Side-chain replacements in a minibinder against ribosome-binding factor A

The target was ribosome-binding factor A from Acidobacteriota.

Target sequence: MEQRALKHHRERLGEAIREEIGAILEGELGDPRIGLVTVSEVMIASNGKSAIVLVAVAGEEQEAVDTLEGLAAATGYIRHEVAARLGLRVAPELLFRLDQTERYGGRVEELLKRVNKRKKSSR

Starting binder sequence: QSLEEALRRLFRVLPILLDMVETGDDDDEAIEIALEQLEDFLEFVKENDGDDDDDAEDAVEDAKEMAELFKERLSDQ

Backbone model:
Amino acid sequence: MEQRALKHHRERLGEAIREEIGAILEGELGDPRIGLVTVSEVMIASNGKSAIVLVAVAGEEQEAVDTLEGLAAATGYIRHEVAARLGLRVAPELLFRLDQTERYGGRVEELLKRVNKRKKSSR
Amino acid sequence: QSLEEALRRLFRVLPILLDMVETGDDDDEAIEIALEQLEDFLEFVKENDGDDDDDAEDAVEDAKEMAELFKERLSDQ
């Protein structure tokens, strides 16, 4: 019961962090390596000390590599700003990763079809 | 939150695990977070299992198979 409430709190915090990082990425970083990027999701560790930040990067693979390098260099700044804007004493460490849902999406959709197909076939 | 929505959230994390395995580049912390999301999914399905009995058990078993596949790939090093 209490763990479920903590999980919901982390999910709400993750959404708040996603929104703040999105605002920072839209015009507050001056690193030319950072391309056109969108924050897809923020997943906070159960201990609250770190979070995966999934980002979708426009362009080809090189743009994604450059963007991740720029985000890695800016991690301390982004983390500090997020903490300040949300009133957190300790913000989670940010681990930027590419959102590769499209690259692996066929495998994911296959698994979803298996789940839906089993419900129908169990008649 | 529906089972379909829970599955979609989980499946955002599976490509992260696949990418980490294929590149061999990783941050045990990111892998641990991704595995926690998988565990959260399994717990969600278990909590909502009293309604759909066999179908819920099959979905949980499928998710467990995916988790074991990824864990096996992570430990293949």

All structures and changes in binding described here were computed predictions, untested by experiment.

Round 1. Replacing binder Phe11 with Arg and Glu47 with Gln left the score about level, and the starting design remained the incumbent. In the first helix, Phe11 had rested against target Val108, Leu111 and Leu112, whereas Arg formed a salt bridge with target Glu109. In the second helix, position 47 exchanged a salt bridge to target Arg4 for a hydrogen bond. New contacts, including binder Leu14 against target Val108, may have offset the lost aromatic packing.

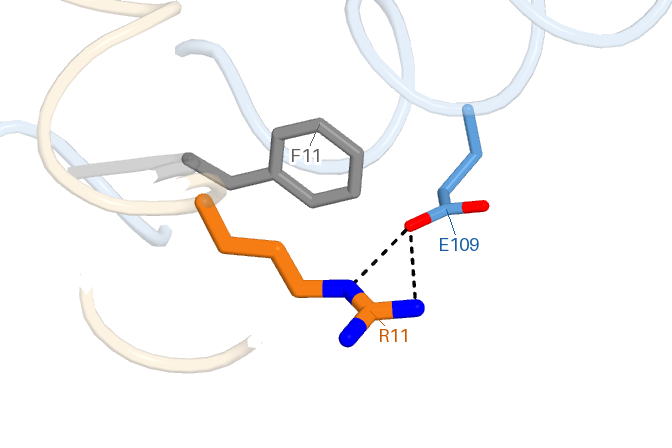
Phe11 (gray) to Arg (orange) near target Glu109 (blue), with the old binder laid onto the new pose. Throughout, dashed lines are the polar contacts of just the one model drawn; a bond that most other predictions lack is treated as absent in the text.

Round 2. Ile33 to Tyr with Asp58 to Gln was inferior by the score. From the second helix, Ile33 had nestled among target Met43, Ala45, Ser50, Ala51 and Ile52, while Asp58 in the third had no steady partner. The variant could not be placed reliably. A ring may be too bulky at 33, but neither replacement was tested alone.

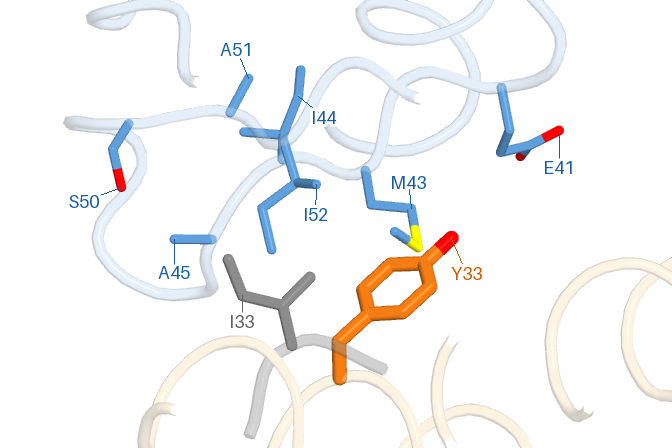
Ile33 to Tyr, with target Met43, Ala45, Ser50 and Ile52.

Round 3. Arg8 to Lys and Glu36 to Gln made no clear difference to the score. Arg8 had only grazed target Leu112, so it probably had little to lose. Gln36 still touched target Ser46 but lacked the glutamate's hydrogen bonds to that loop residue, and binder Glu29 let go of target Ser50. These polar contacts appeared dispensable here.

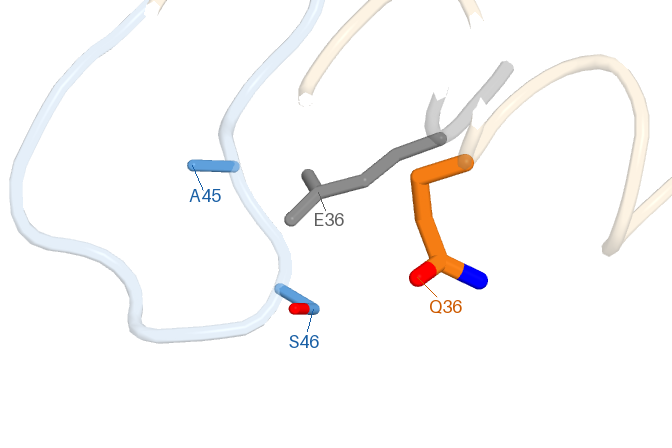
Glu36 to Gln beside target Ala45 and Ser46.

Round 4. The variant carrying Ala30 to Asp and Asp40 to Ser scored as inferior to the incumbent. These second-helix residues had touched target Ile52 and Lys7, respectively. No dependable pose emerged, so a penalty for putting a carboxylate against nonpolar Ile52 was only one possible explanation.

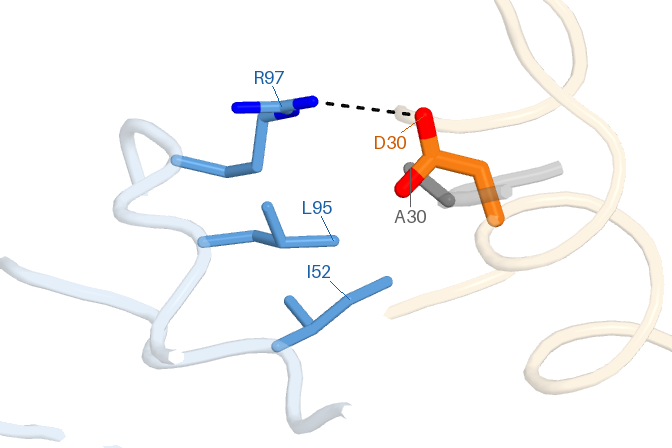
Ala30 to Asp, with target Ile52, Leu95 and Arg97.

Round 5. Arg12 to Ile together with Ile33 to Glu proved inferior by the score. Binder Arg12 had formed a salt bridge with target Glu41, which isoleucine cannot do, and glutamate brought charge to a position that had faced target Met43 and Ile52. Either could have hurt, and the variant's placement was too uncertain to show new contacts.

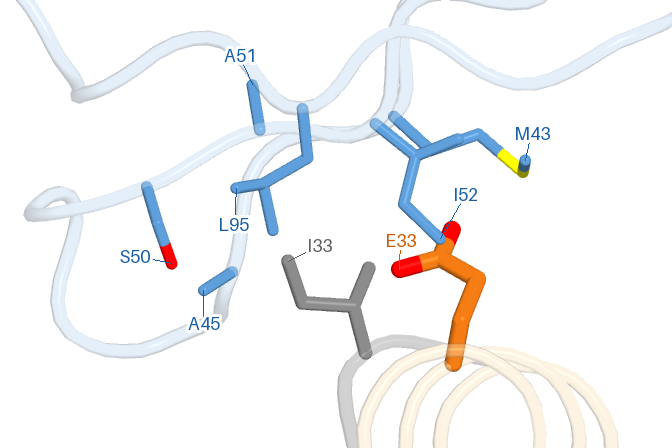
Ile33 to Glu near target Met43, Ala45 and Ile52, with the variant laid onto the earlier design's pose.

Round 6. By the score, Pro15 to His with Glu36 to Trp was inferior. Pro15, in the first helix, had lain against target Gln100 and Tyr104, and Glu36 had hydrogen-bonded to target Ser46. The larger rings may have fitted poorly, although there was no trustworthy pose in which to check.

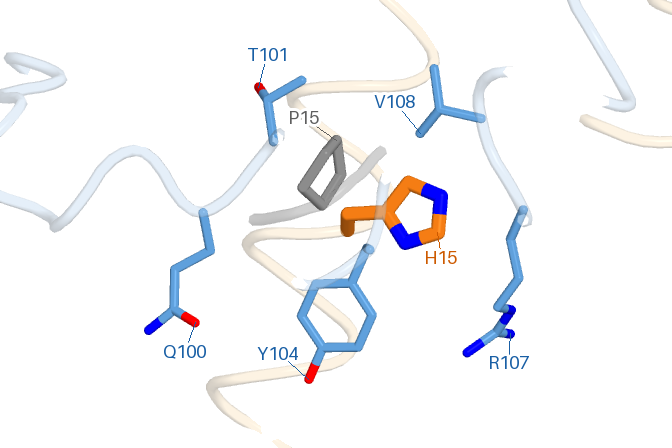
Pro15 to His, with target Gln100, Thr101 and Tyr104.

Round 7. Ala30 to Ile was far superior by the score and gave the new incumbent. Alanine had reached only target Ile52, while isoleucine also met Leu95 and Arg97. The larger hydrophobic side chain probably filled vacant space over these target strands, where even arginine offers a nonpolar stem to pack against.

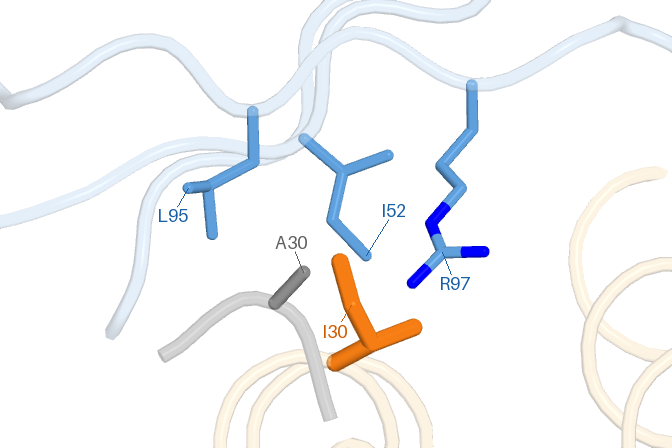
Ala30 to Ile, with target Ile52, Leu95 and Arg97.

Round 8. Asp19 to Tyr and Ala34 to Leu produced a superior score, and both were kept. Tyr19 lost the aspartate's hydrogen bond to target Tyr104 but lay against target Gln100, Arg103 and Tyr104. Leu34 contacted target Met43 and Ile52, where alanine had merely brushed Ile52, although binder Val13 lost Met43. Broader packing at either site could have accounted for the gain.

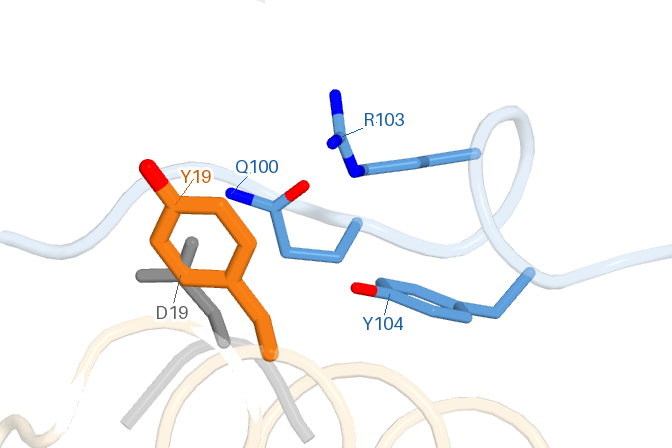
Asp19 to Tyr near target Gln100, Arg103 and Tyr104, with the old binder superposed on the new pose.

Round 9. Gln37 to Met came out inferior by the score. Both side chains reached target Met43 from the second helix, but in the variant binder Ile33 and Leu34 no longer did, and binder Tyr19 lost target Arg103. Methionine may have displaced its neighbours from a shared surface, at a cost that new contacts elsewhere did not repay.

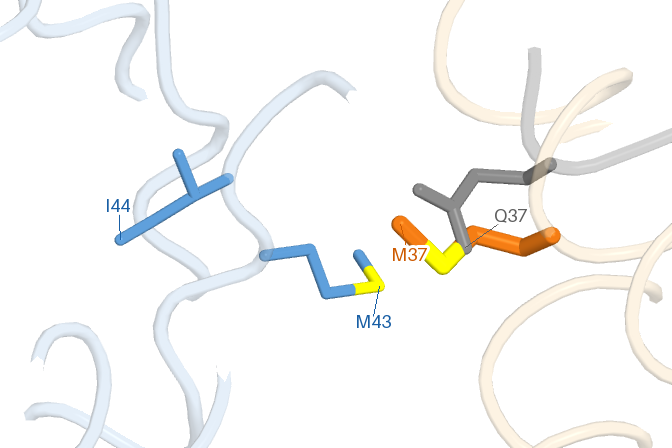
Gln37 to Met beside target Met43 and Ile44.

Round 10. Leu34 to Ile was inferior to the incumbent by the score. Leucine had covered target Met43 and Ile52, whereas isoleucine scarcely reached Ile52, and binder Ile33 also lost Met43. Because the two side chains are isomers, shape was the likely cause: branching next to the backbone seemed to suit this site less well.

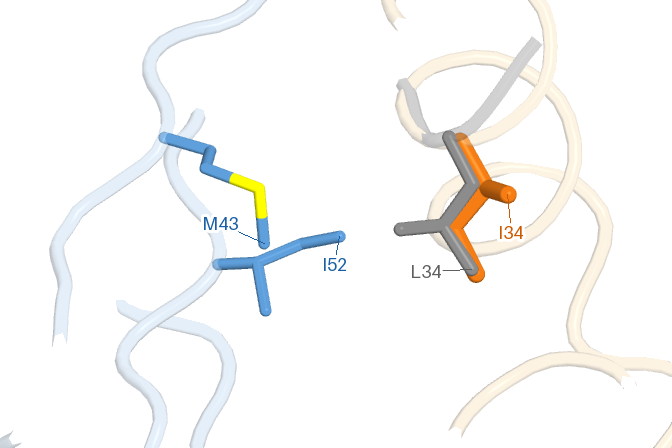
Leu34 to Ile, with target Met43 and Ile52.

Round 11. Glu4 to Tyr with Ile33 to Gln was far inferior by the score. Binder position 4 had no steady contact before or after. Gln33 retained target Ala45 and Ile52 and hydrogen-bonded to Ser50, but both it and binder Leu34 lost target Met43. Together with rounds 2 and 5, this suggested a preference for an aliphatic residue at 33, though each test included a second replacement.

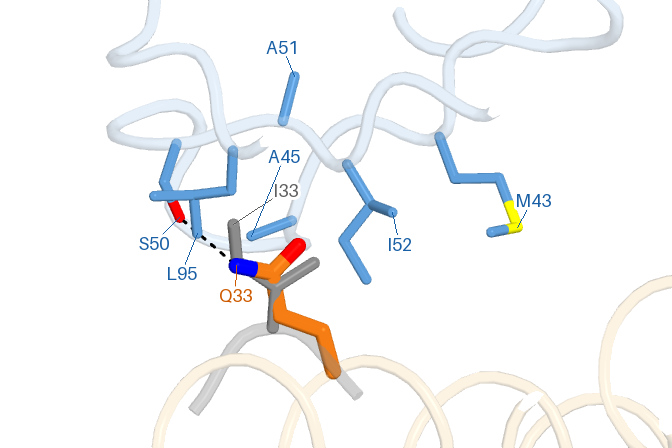
Ile33 to Gln among target Met43, Ala45, Ser50 and Ile52.

Round 12. Leu18 to Ala plus Val21 to Ile scored as superior, and both entered the incumbent. In the first helix, Leu18 had leaned on target Tyr104, while alanine only skimmed target Leu111. Position 21 had no lasting target contact in either form. Binder Phe11 also lost target Leu112, and binder Tyr19 lost target Arg103, so the contacts did not explain the gain.

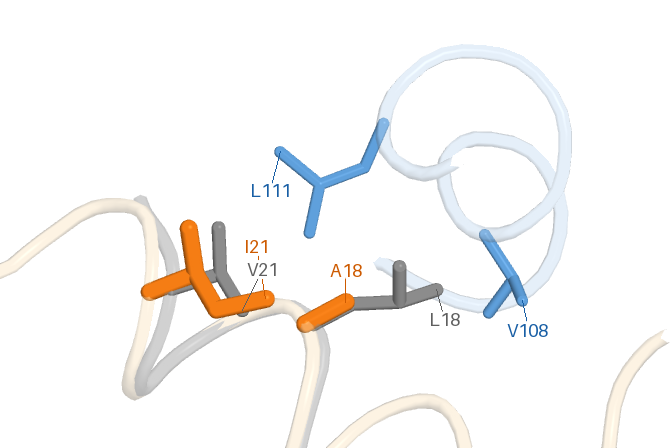
Leu18 to Ala and Val21 to Ile, with target Val108 and Leu111 and the old binder laid onto the new pose.

Round 13. Pro15 to Ala with Ile30 to Val roughly tied the incumbent and was not adopted. Proline had touched target Gln100, Thr101 and Tyr104, of which alanine kept only Gln100. Valine, a carbon shorter than isoleucine, held target Ile52 and Leu95 but fell short of Arg97. The tie could have reflected two neutral changes or two opposing ones.

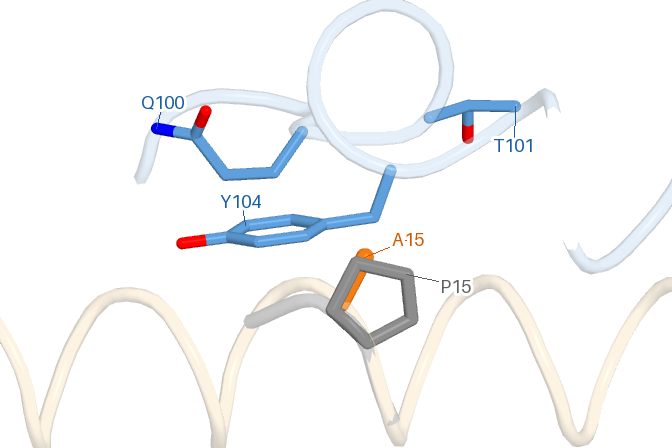
Pro15 to Ala near target Gln100, Thr101 and Tyr104, with the old binder superposed on the new pose.

Round 14. With Pro15 to Val and Ile21 to Trp, the score was essentially unchanged and the incumbent stayed. Val15 kept target Gln100 and Thr101 and traded Tyr104 for Val108. Even tryptophan found no steady partner from position 21. Target Met43 lost binder Ile33 and Leu34 but gained Val13, possibly in compensation.

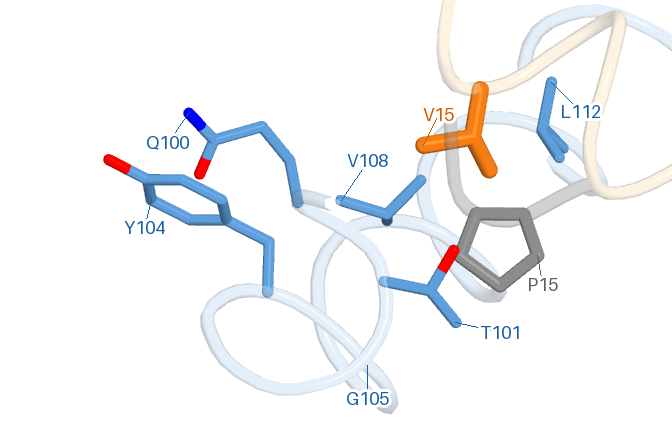
Pro15 to Val, with target Gln100, Thr101, Tyr104 and Val108.

Round 15. Pro15 to Ala alone was superior by the score and was carried forward. Alanine contacted target Gln100 and Tyr104, giving up Thr101. Binder Tyr19 regained target Arg103, binder Asp54 paired with target Arg118, and binder Val13 took over from Leu34 on target Met43. Alanine may have steadied the first helix by supplying the backbone hydrogen bond that proline cannot donate. The result also implied that Ile30 to Val had cancelled this benefit in round 13.

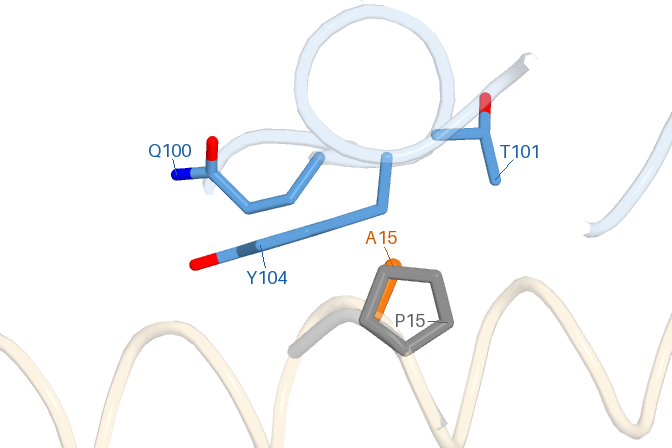
Pro15 to Ala, with target Gln100, Thr101 and Tyr104 and the old binder laid onto the new pose.

Round 16. Ile16 to Glu gave an inferior score. This first-helix isoleucine had sat on target Leu54, while glutamate formed a salt bridge with target Arg97 instead. Binder Asp27 lost its own bridge to that arginine, so the design apparently surrendered hydrophobic packing merely to swap one acidic partner for another.

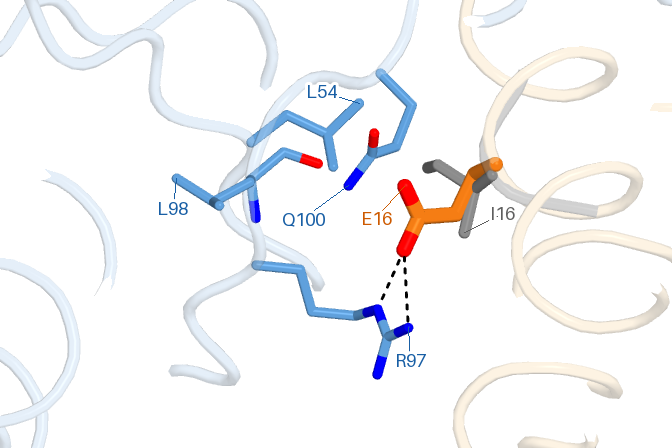
Ile16 to Glu near target Leu54 and Arg97, with the old binder superposed on the new pose.

Round 17. The score marked Asp55 to Asn as inferior. From the third helix, aspartate had lain against target Leu111, Arg114 and Val115, with a salt bridge to Arg114 and a hydrogen bond to the Val115 backbone. Asparagine held none of these, and binder Asp54 lost its bridge to target Arg118. As the side chains are similar in size, the negative charge probably anchored this region.

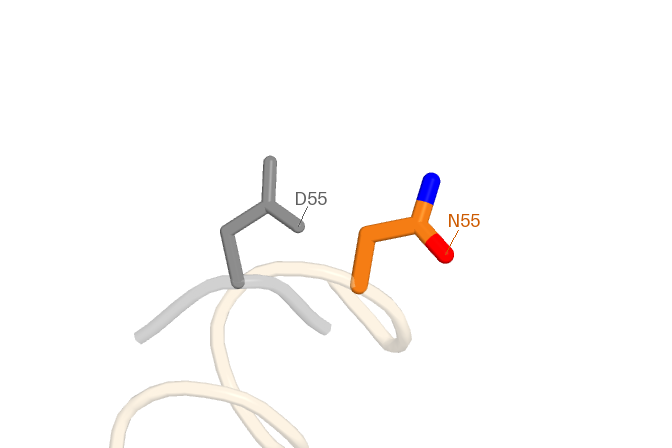
Asp55 to Asn, with the old binder laid onto the new pose.

Round 18. Asp25 to Arg was far inferior by the score. The loop aspartate had made only glancing contact with target Arg97, and arginine found no stable partner. The pose shifted, separating binder Phe11, Tyr19 and Ile33 from target Leu111, Arg103 and Met43, respectively. Repulsion near Arg97 may have moved the binder, so that a peripheral replacement disturbed distant packing.

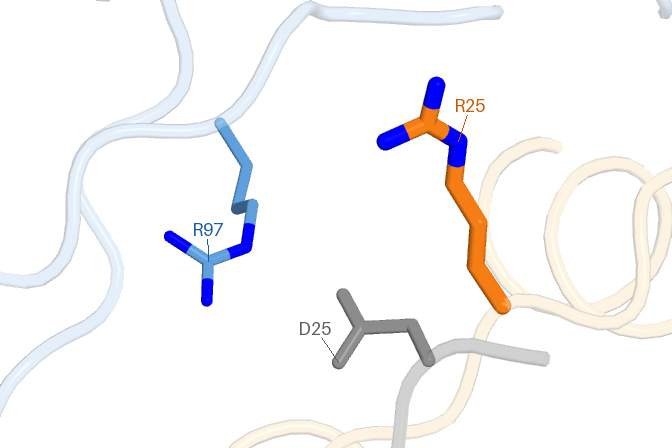
Asp25 to Arg, with target Arg97.

Round 19. Glu22 to Val ranked as inferior by the score. Late in the first helix, glutamate had both rested on target Tyr104 and hydrogen-bonded to it. Valine's short, nonpolar side chain hardly reached target Arg103 or Tyr104, and the loss of reach and polarity was a plausible cause.

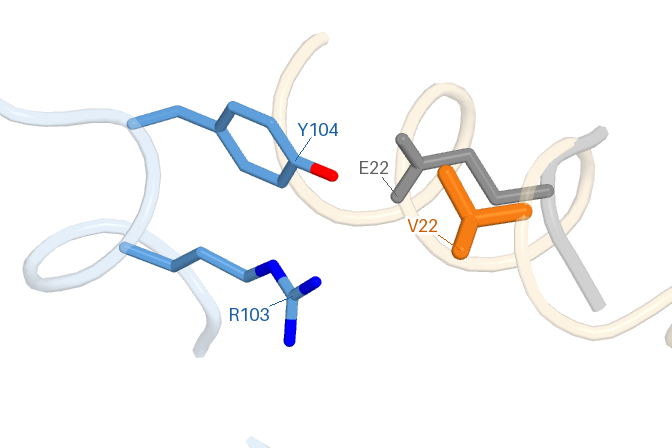
Glu22 to Val beside target Arg103 and Tyr104.

The best design was the incumbent from round 15, far superior to the start by the score and with a confidently predicted interface. It carried Pro15 to Ala, Leu18 to Ala, Asp19 to Tyr, Val21 to Ile, Ala30 to Ile and Ala34 to Leu.

Final binder sequence: QSLEEALRRLFRVLAILAYMIETGDDDDEIIEILLEQLEDFLEFVKENDGDDDDDAEDAVEDAKEMAELFKERLSDQ

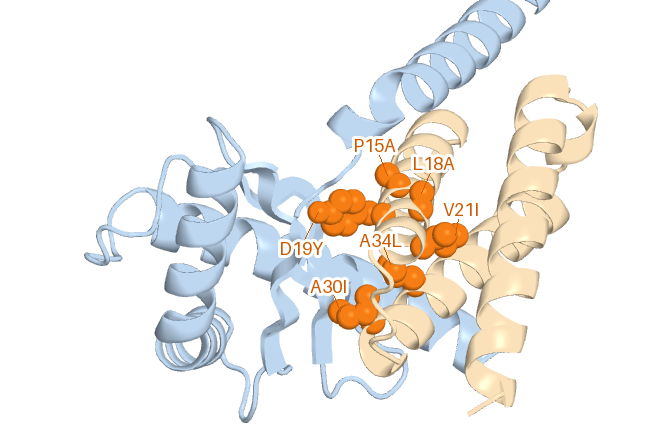
The final complex, with the target pale blue, the binder pale orange and side chains that differ from the start as orange spheres.

Over the target's strands, the predictions favored aliphatic side chains of the right shape. The clearest case was binder Ile30, spanning target Ile52, Leu95 and Arg97. Binder Ile33 and Leu34 suited the patch around target Met43 and Ile52, and binder Ile16 suited target Leu54. Near target Gln100, Arg103 and Tyr104, the predictions preferred alanine over proline at binder position 15 and a hydrogen-bonding glutamate at 22. Binder Tyr19, Ala18 and Ile21 arrived in paired replacements, so their individual worth remained unresolved. Binder Phe11 covered target Val108 and Leu111, though arginine was tolerated there in one paired test.

Around this packing, the predictions favored complementary charge, especially binder Asp55 against target Arg114 and an acidic binder loop, with Asp25 and Asp27, near target Arg97. Binder Arg9 and Arg12 also retained salt bridges to target Glu41. The predictions disfavored designs with polar or charged side chains at binder positions 16, 30 or 33, isoleucine at 34, methionine at 37, valine at 22, arginine at 25 or a neutral amide at 55.